User: The target is a DUF2849 domain-containing protein from Alphaproteobacteria, possibly just one domain of it.
Its sequence: MTLQVYTASLLKEGLVAYLCIDTEGSYWSTDLNKAATAETDQAETLKSLAEQAERENIVIAAYAVDVELTENGTRPLENRERIRAYGPTITLPQSSDTKQAIVRAA
The starting design, a 66-residue minibinder: SVSEEEAIQARLRLSRLLKAMEPLVSERKERELADEMDYTIAHPVLLMQFLARVEREYPKAAAAAQ

Predicted complex (target, then binder):
């Protein structure tokens, strides 16, 4: 049972981000634990929102990432995606050099 | 020194370039390029160097990305 999130790079910020949905609509956040998840065969809404964000020049290089939900949060299945979510291996989780951003589509 | 606008345009061009390269490169090479994009995209000088190198190495894909 595989869940998916959508990731991309924020065009203006140059940061890795994840597609999120709240009561006001979609947005992009650097925090993977805020990402909207869907089962693989039910990910069409997420895909459409990611494609729209690319068309609006909010993000580039959008794609789906397979994840699992754990007691400690959302965890990508592939190691390269875990590294992408948490930054370079030498960066500490509380590093002030790790920029955080929230960017709302539209 | 790379301006904010130059970095934005480089990111857009890189995205189009890597999409154009997908049918031209192996899966291993595609993963290598994606990893380097992730590392360079927030560092404007490194971003410009990466983009210039890929455009030089894959000139047909660079023309298609225009």
């Amino acid at each position: 049972m595989t869940l998916q999130v959508y990731t991309a790079s924020l065009l203006k910020e140059g940061l890795v981000a994840y597609l999120c949905i709240d009561t006001e609509g979609s947005y992009w956040s650097t925090d993977l634990n805020k990402a909207a998840t869907a089962e693989t065969d039910q990910a069409e809404t997420l895909k459409s929102l990611a494609e729209q964000a690319e068309r609006e020049n909010i993000v580039i290089a959008a794609y789906a990432v397979d994840v699992e939900l754990t007691e400690n949060g959302t965890r990508p299945l592939e190691n390269r995606e875990r590294i992408r979510a948490y930054g370079p291996t030498i960066t500490l989780p509380q590093s002030s050099d790790t920029k955080q951003a929230i960017v709302r589509a539209a | 020194s790379v301006s904010e606008e130059e970095a934005i345009q480089a990111r857009l061009r890189l995205s189009r370039l890597l999409k154009a390269m997908e049918p031209l490169v192996s899966e291993r090479k595609e993963r290598e390029l994606a990893d380097e994009m992730d590392y360079t995209i927030a560092h404007p000088v490194l971003l410009m160097q990466f983009l210039a190198r890929v455009e030089r190495e894959y000139p047909k894909a660079a023309a298609a990305a225009q």
Where does it sit?

Expert: Its first helix lies against the target's Leu11, Lys12, Gly14 and Ile60, mostly loop residues. Its second reaches Arg80 and Arg84 on a target helix. All structures and binding effects here come from computation, not measurement.

User: Does changing the binder's Asp38 to Arg leave binding unchanged?

Expert: No, predicted binding goes down. Asp38, in the second helix, forms a salt bridge with the target's Arg84. Arginine puts like charges together, a likely reason the variant has no reliable placement.

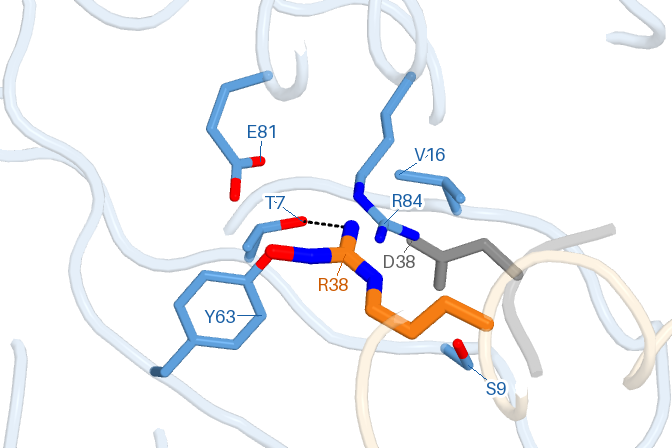
Asp38 to Arg near the target's Arg84, with the old side chain gray, the new one orange and target residues blue. In every panel, a dashed line is a polar contact in that particular model; the text counts only contacts that most of the models share.

User: Could Arg31 to His cost the binder some grip?

Expert: No, the modelled grip stays about as before. Both residues rest against the target's Arg80 from the second helix. Histidine removes a like-charge pairing, but the binder's Ile41 loses touch with the target's Ile60, perhaps offsetting that. The starting design remains the working design.

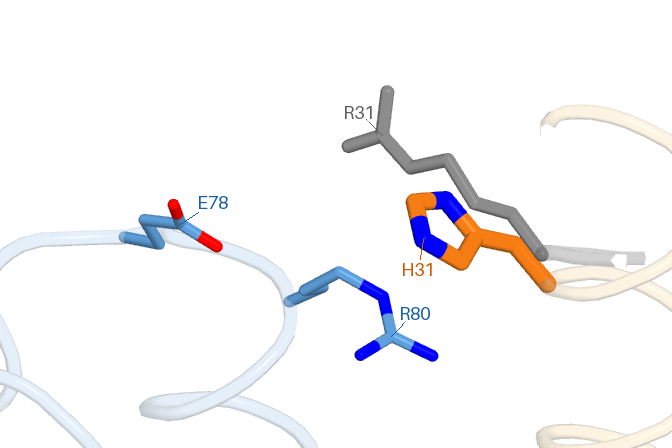
Arg31 to His beside the target's Glu78 and Arg80.

User: Does Leu12 to Asn help or hurt?

Expert: It hurts predicted binding badly. Leu12, in the first helix, makes a hydrophobic contact with the target's Leu11. Polar asparagine probably suits that surface poorly, and no dependable complex emerges.

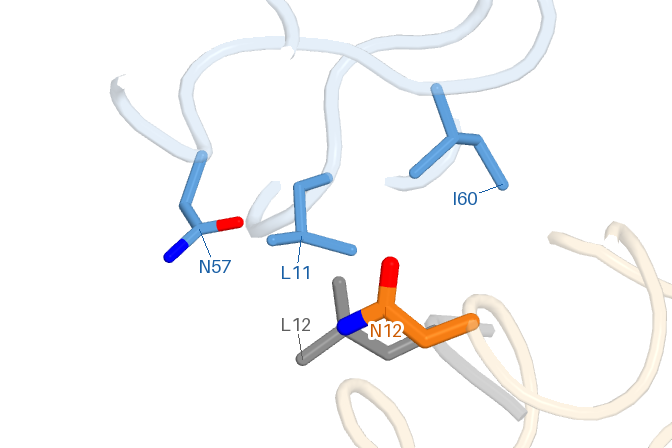
Leu12 to Asn with the target's Leu11, Asn57 and Ile60.

User: Consider Ile8 to Gln with Leu12 to Trp. Does the pair raise, lower or preserve binding?

Expert: It lowers predicted binding sharply, leaving the binder's position uncertain. Both original residues touch the target's Leu11, and Ile8 also meets its Lys12. Glutamine may be too polar and tryptophan too bulky, but this step cannot separate them.

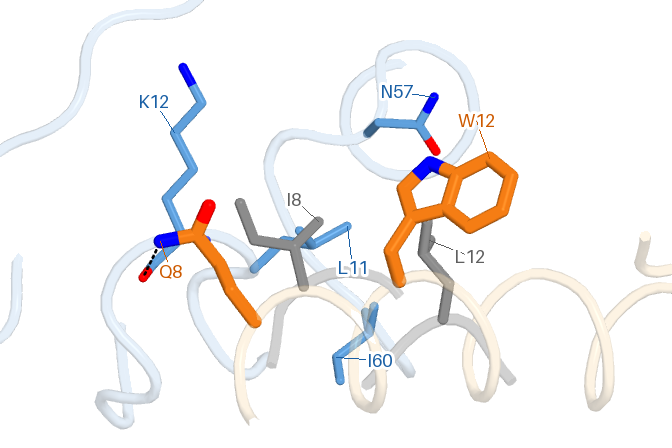
Ile8 to Gln and Leu12 to Trp around the target's Leu11 and Lys12.

User: Do Arg11 to Leu and Tyr39 to Arg together leave binding unchanged?

Expert: No, computed binding falls steeply, with no trustworthy arrangement. The binder's Arg11, in the first helix, lies against the target's Leu11 and Gly14 and hydrogen-bonds to the Leu11 backbone, which a leucine side chain cannot do. Tyr39, in the second helix, has no lasting target contact, but may share the blame.

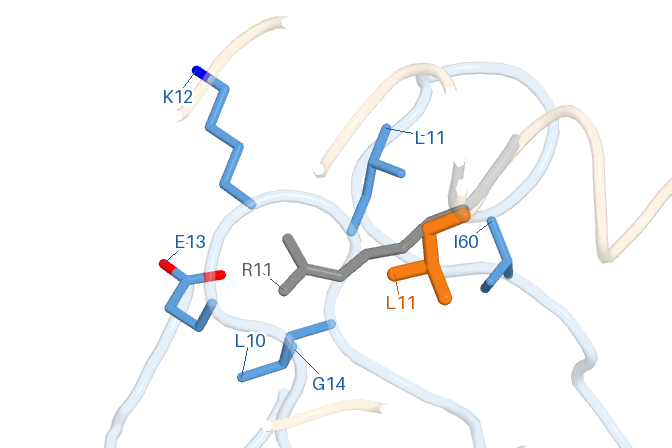
Arg11 to Leu, overlaid on the earlier pose, by the target's Leu11 and Gly14.

User: Could Ala42 to Asn weaken the grip?

Expert: No, the predicted grip tightens. Ala42, in the loop after the second helix, only grazes the target's Gly14. Asparagine settles against it and hydrogen-bonds to its backbone, which glycine leaves accessible. That seems to outweigh the binder's Arg11 leaving Gly14 and its Ile41 leaving the target's Ile60. Asn42 joins the working design.

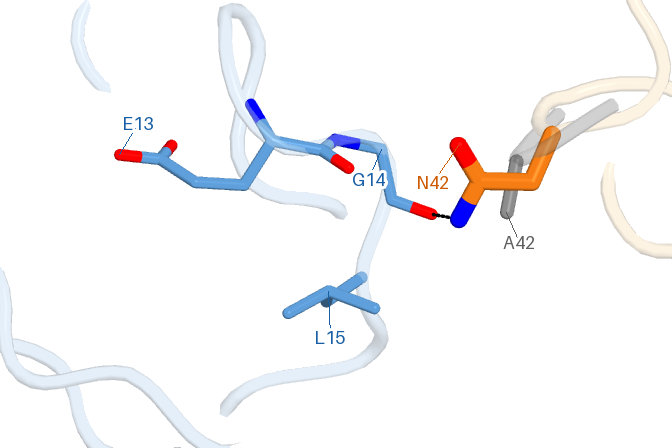
Ala42 to Asn beside the target's Glu13, Gly14 and Leu15.

User: Does Arg16 to Lys help or hurt?

Expert: Neither, by the prediction. This first-helix position stays positive, and neither residue holds a contact with the target. The working design keeps Arg16.

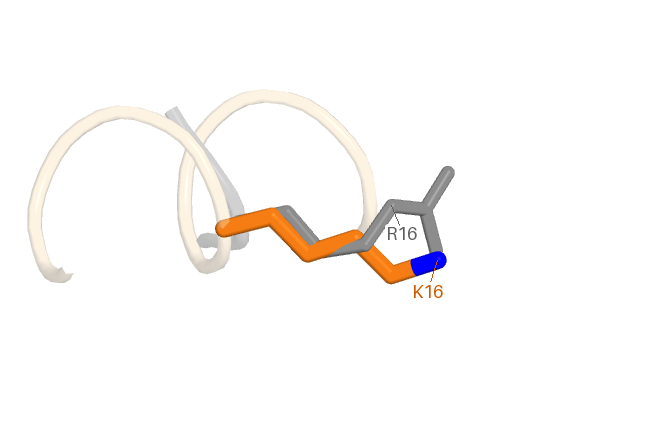
Arg16 to Lys, with no target residue near enough to draw.

User: Consider Arg31 to His with Asp38 to Arg. Is binding raised, lowered or preserved?

Expert: It is predicted to be much lower, and the docking becomes uncertain. Arg31 lay against the target's Arg80, while Asp38 paired with its Arg84. The earlier single changes point to losing that salt bridge as the likelier cause.

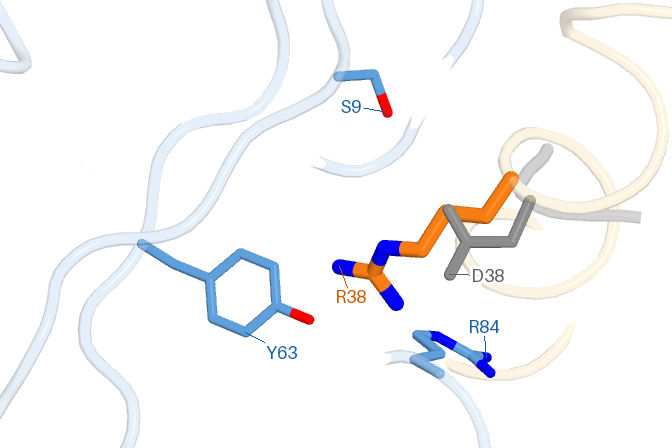
Asp38 to Arg with the target's Ser9, Tyr63 and Arg84.

User: Does Asp38 to Thr leave binding unchanged?

Expert: No, modelled binding drops a long way. Threonine touches and hydrogen-bonds to the target's Arg84, and the binder's Ile41 regains the target's Ile60, but the salt bridge is gone. The negative charge itself appears to matter, so Asp38 stays.

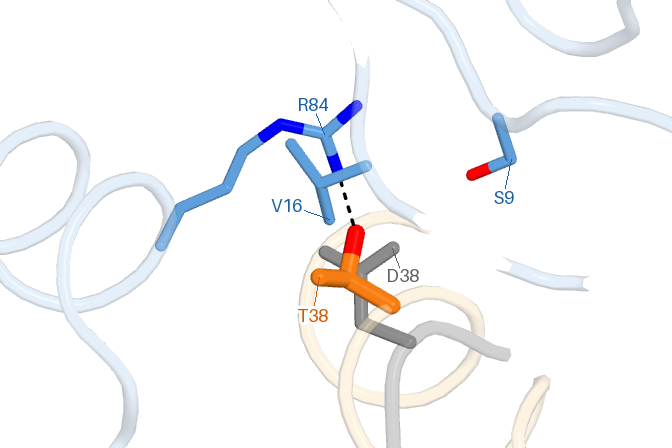
Asp38 to Thr near the target's Ser9, Val16 and Arg84.

User: Could Arg31 to His with Ile41 to Ser loosen the grip?

Expert: No, the computed grip tightens greatly. His31 stays against the target's Arg80 without the like charge, and its backbone now hydrogen-bonds to that residue. Ser41, ending the second helix, keeps isoleucine's contact with the target's Gly14 and adds a hydrogen bond to its backbone. The binder's Arg11 also returns to Gly14, and Asn42 reaches the target's Leu15.

A small polar residue may let the helix sit closer. His31 alone made little difference earlier, but Ser41 is never tried alone, so the credit is shared. Both enter the working design.

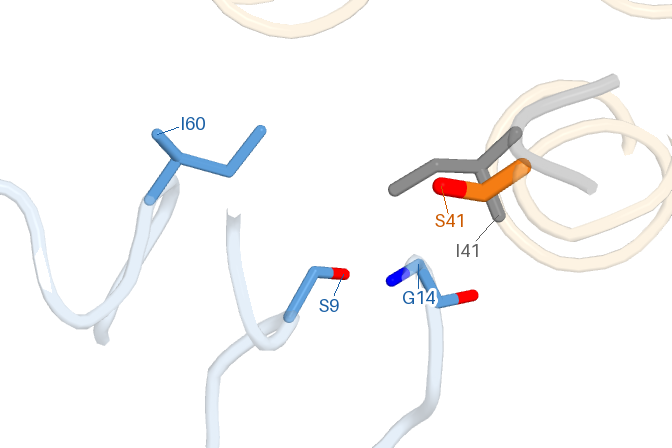
Ile41 to Ser with the target's Ser9, Gly14 and Ile60.

User: On this design, does Asp38 to Arg help or hurt?

Expert: It hurts heavily in the prediction. Asp38 touches the target's Val16 and pairs with Arg84, whereas arginine lies against the target's Tyr63. The binder's Arg11 and Met37 gain the target's Ile60, and Ser41 hydrogen-bonds to its Ser9, but His31 and Ser41 slip off Arg80 and Gly14. The new contacts evidently do not compensate.

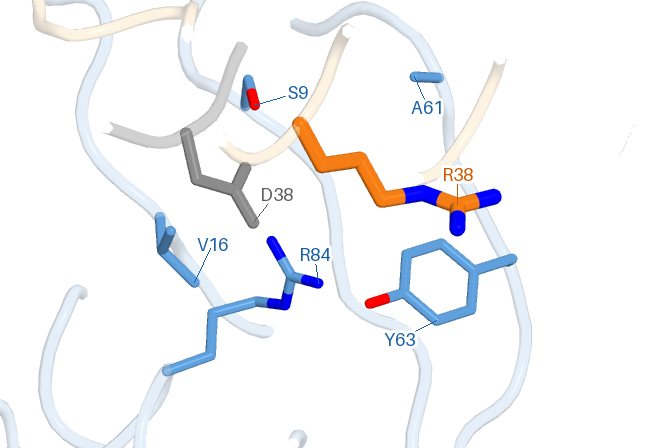
Asp38 to Arg among the target's Val16, Tyr63 and Arg84.

User: Consider Met37 to Trp with Asp38 to Arg. Does binding rise, fall or hold?

Expert: It is expected to fall sharply, with no clear binding position. Met37, in the second helix, only brushes the target's Ile60. Tryptophan offers more hydrophobic surface, but its own effect is unknown, since Arg38 alone is already damaging.

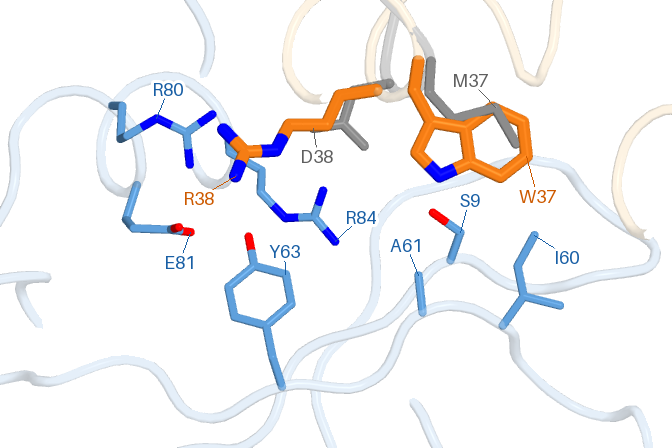
Met37 to Trp and Asp38 to Arg, overlaid on the earlier pose, near the target's Ile60 and Arg84.

User: Do Arg16 to Lys and Asp38 to Arg leave binding unchanged?

Expert: No, predicted binding goes far down, and the placement is unreliable. Arg16 makes no regular target contact and tolerated lysine before, so breaking the bridge to the target's Arg84 is again the probable cause.

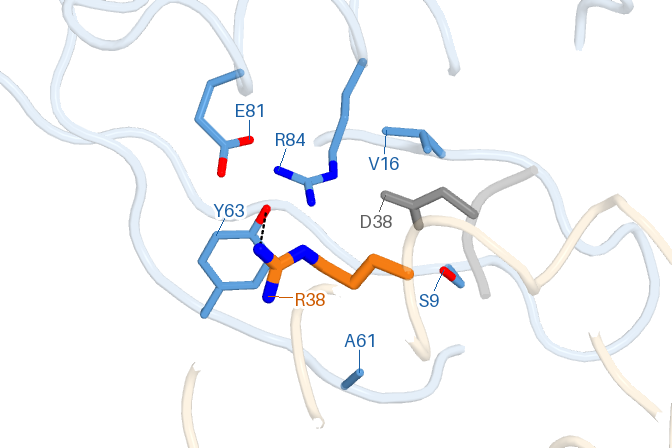
Asp38 to Arg by the target's Val16, Glu81 and Arg84.

User: Could Val25 to Glu cost some grip?

Expert: Yes, the modelled grip loosens severely, and no convincing complex forms. Val25 lies in the loop between the first two helices without a persistent target contact, so contacts do not explain this. A charge there might disturb the binder's own fold.

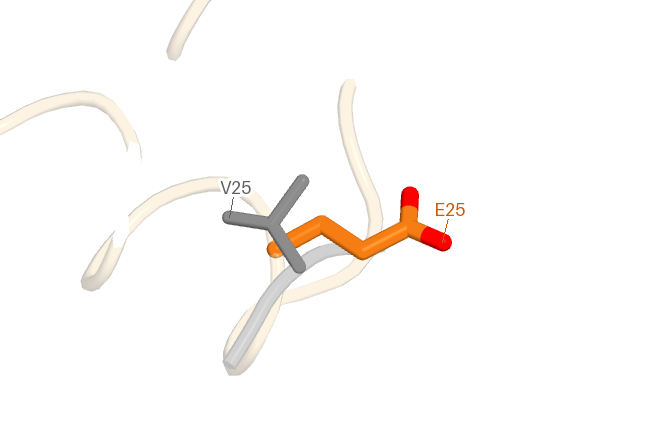
Val25 to Glu, overlaid on the earlier pose, with no target residue near enough to draw.

User: Do Glu4 to Leu and Ile8 to Lys help or hurt?

Expert: They hurt predicted binding greatly, leaving the pose in doubt. Glu4, early in the first helix, skims the target's Lys12, while Ile8 rests on its Leu11 and Lys12. The pair removes a negative charge and puts a positive one at a hydrophobic contact. Either could be responsible.

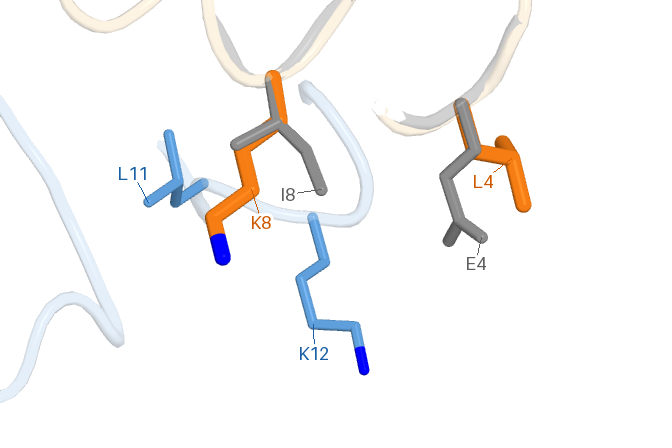
Glu4 to Leu and Ile8 to Lys, overlaid on the earlier pose, by the target's Leu11 and Lys12.

User: Consider Glu4 to Arg. Does it raise, lower or preserve binding?

Expert: It lowers computed binding. Both residues only graze the target's Lys12, so contacts reveal little, though giving up a negative charge near that lysine may be unfavorable. Glu4 stays.

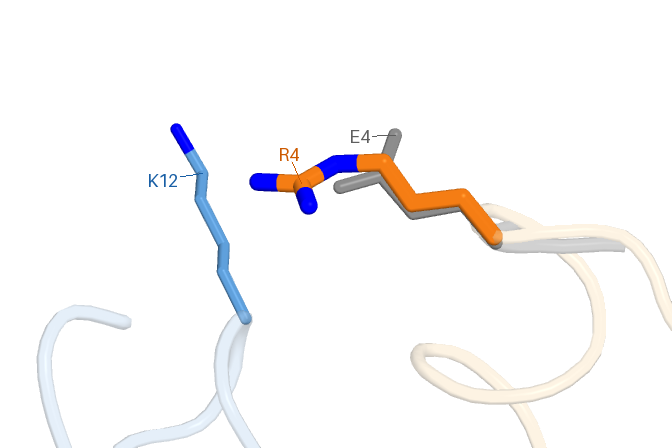
Glu4 to Arg near the target's Lys12.

User: Which design is best overall?

Expert: The one carrying Arg31 to His, Ile41 to Ser and Ala42 to Asn. It has a confidently modelled interface and is predicted to bind far better than the start.
Its sequence: SVSEEEAIQARLRLSRLLKAMEPLVSERKEHELADEMDYTSNHPVLLMQFLARVEREYPKAAAAAQ

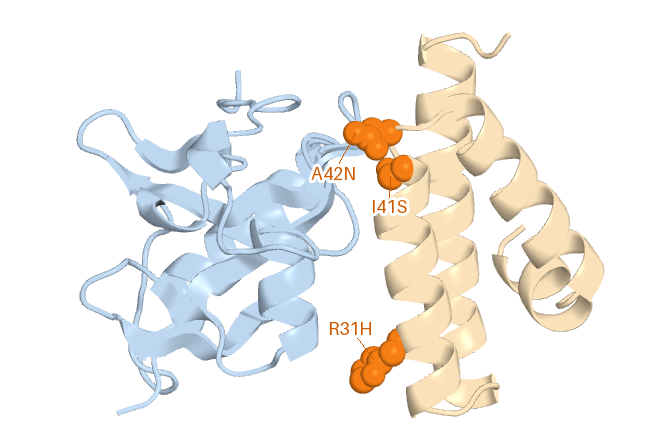
The final complex, with the target pale blue, the binder pale orange and the changed side chains as orange spheres.

User: What does this target want from a binder?

Expert: The predictions favor negative charge facing the target's arginines: Asp38 for Arg84, and Asp35 for Arg80, although position 35 is never varied. Near Gly14 they favor compact polar residues able to bond to backbone, with Ser41 and Asn42 alongside His31 at Arg80. In the final model it is Ser41, rather than Asn42, that holds the hydrogen bond to Gly14.

On the first helix, they favor medium-sized hydrophobic residues at 8 and 12 against the target's Leu11, and Arg11 bonding to its backbone, though the evidence for 8 and 11 comes only from paired changes. Ser15, also untested, rests on the target's Ile60.

They argue against losing the negative charge at 38, putting asparagine at 12 or arginine at 4, and replacing Val25 with glutamate, even though it sits away from the interface.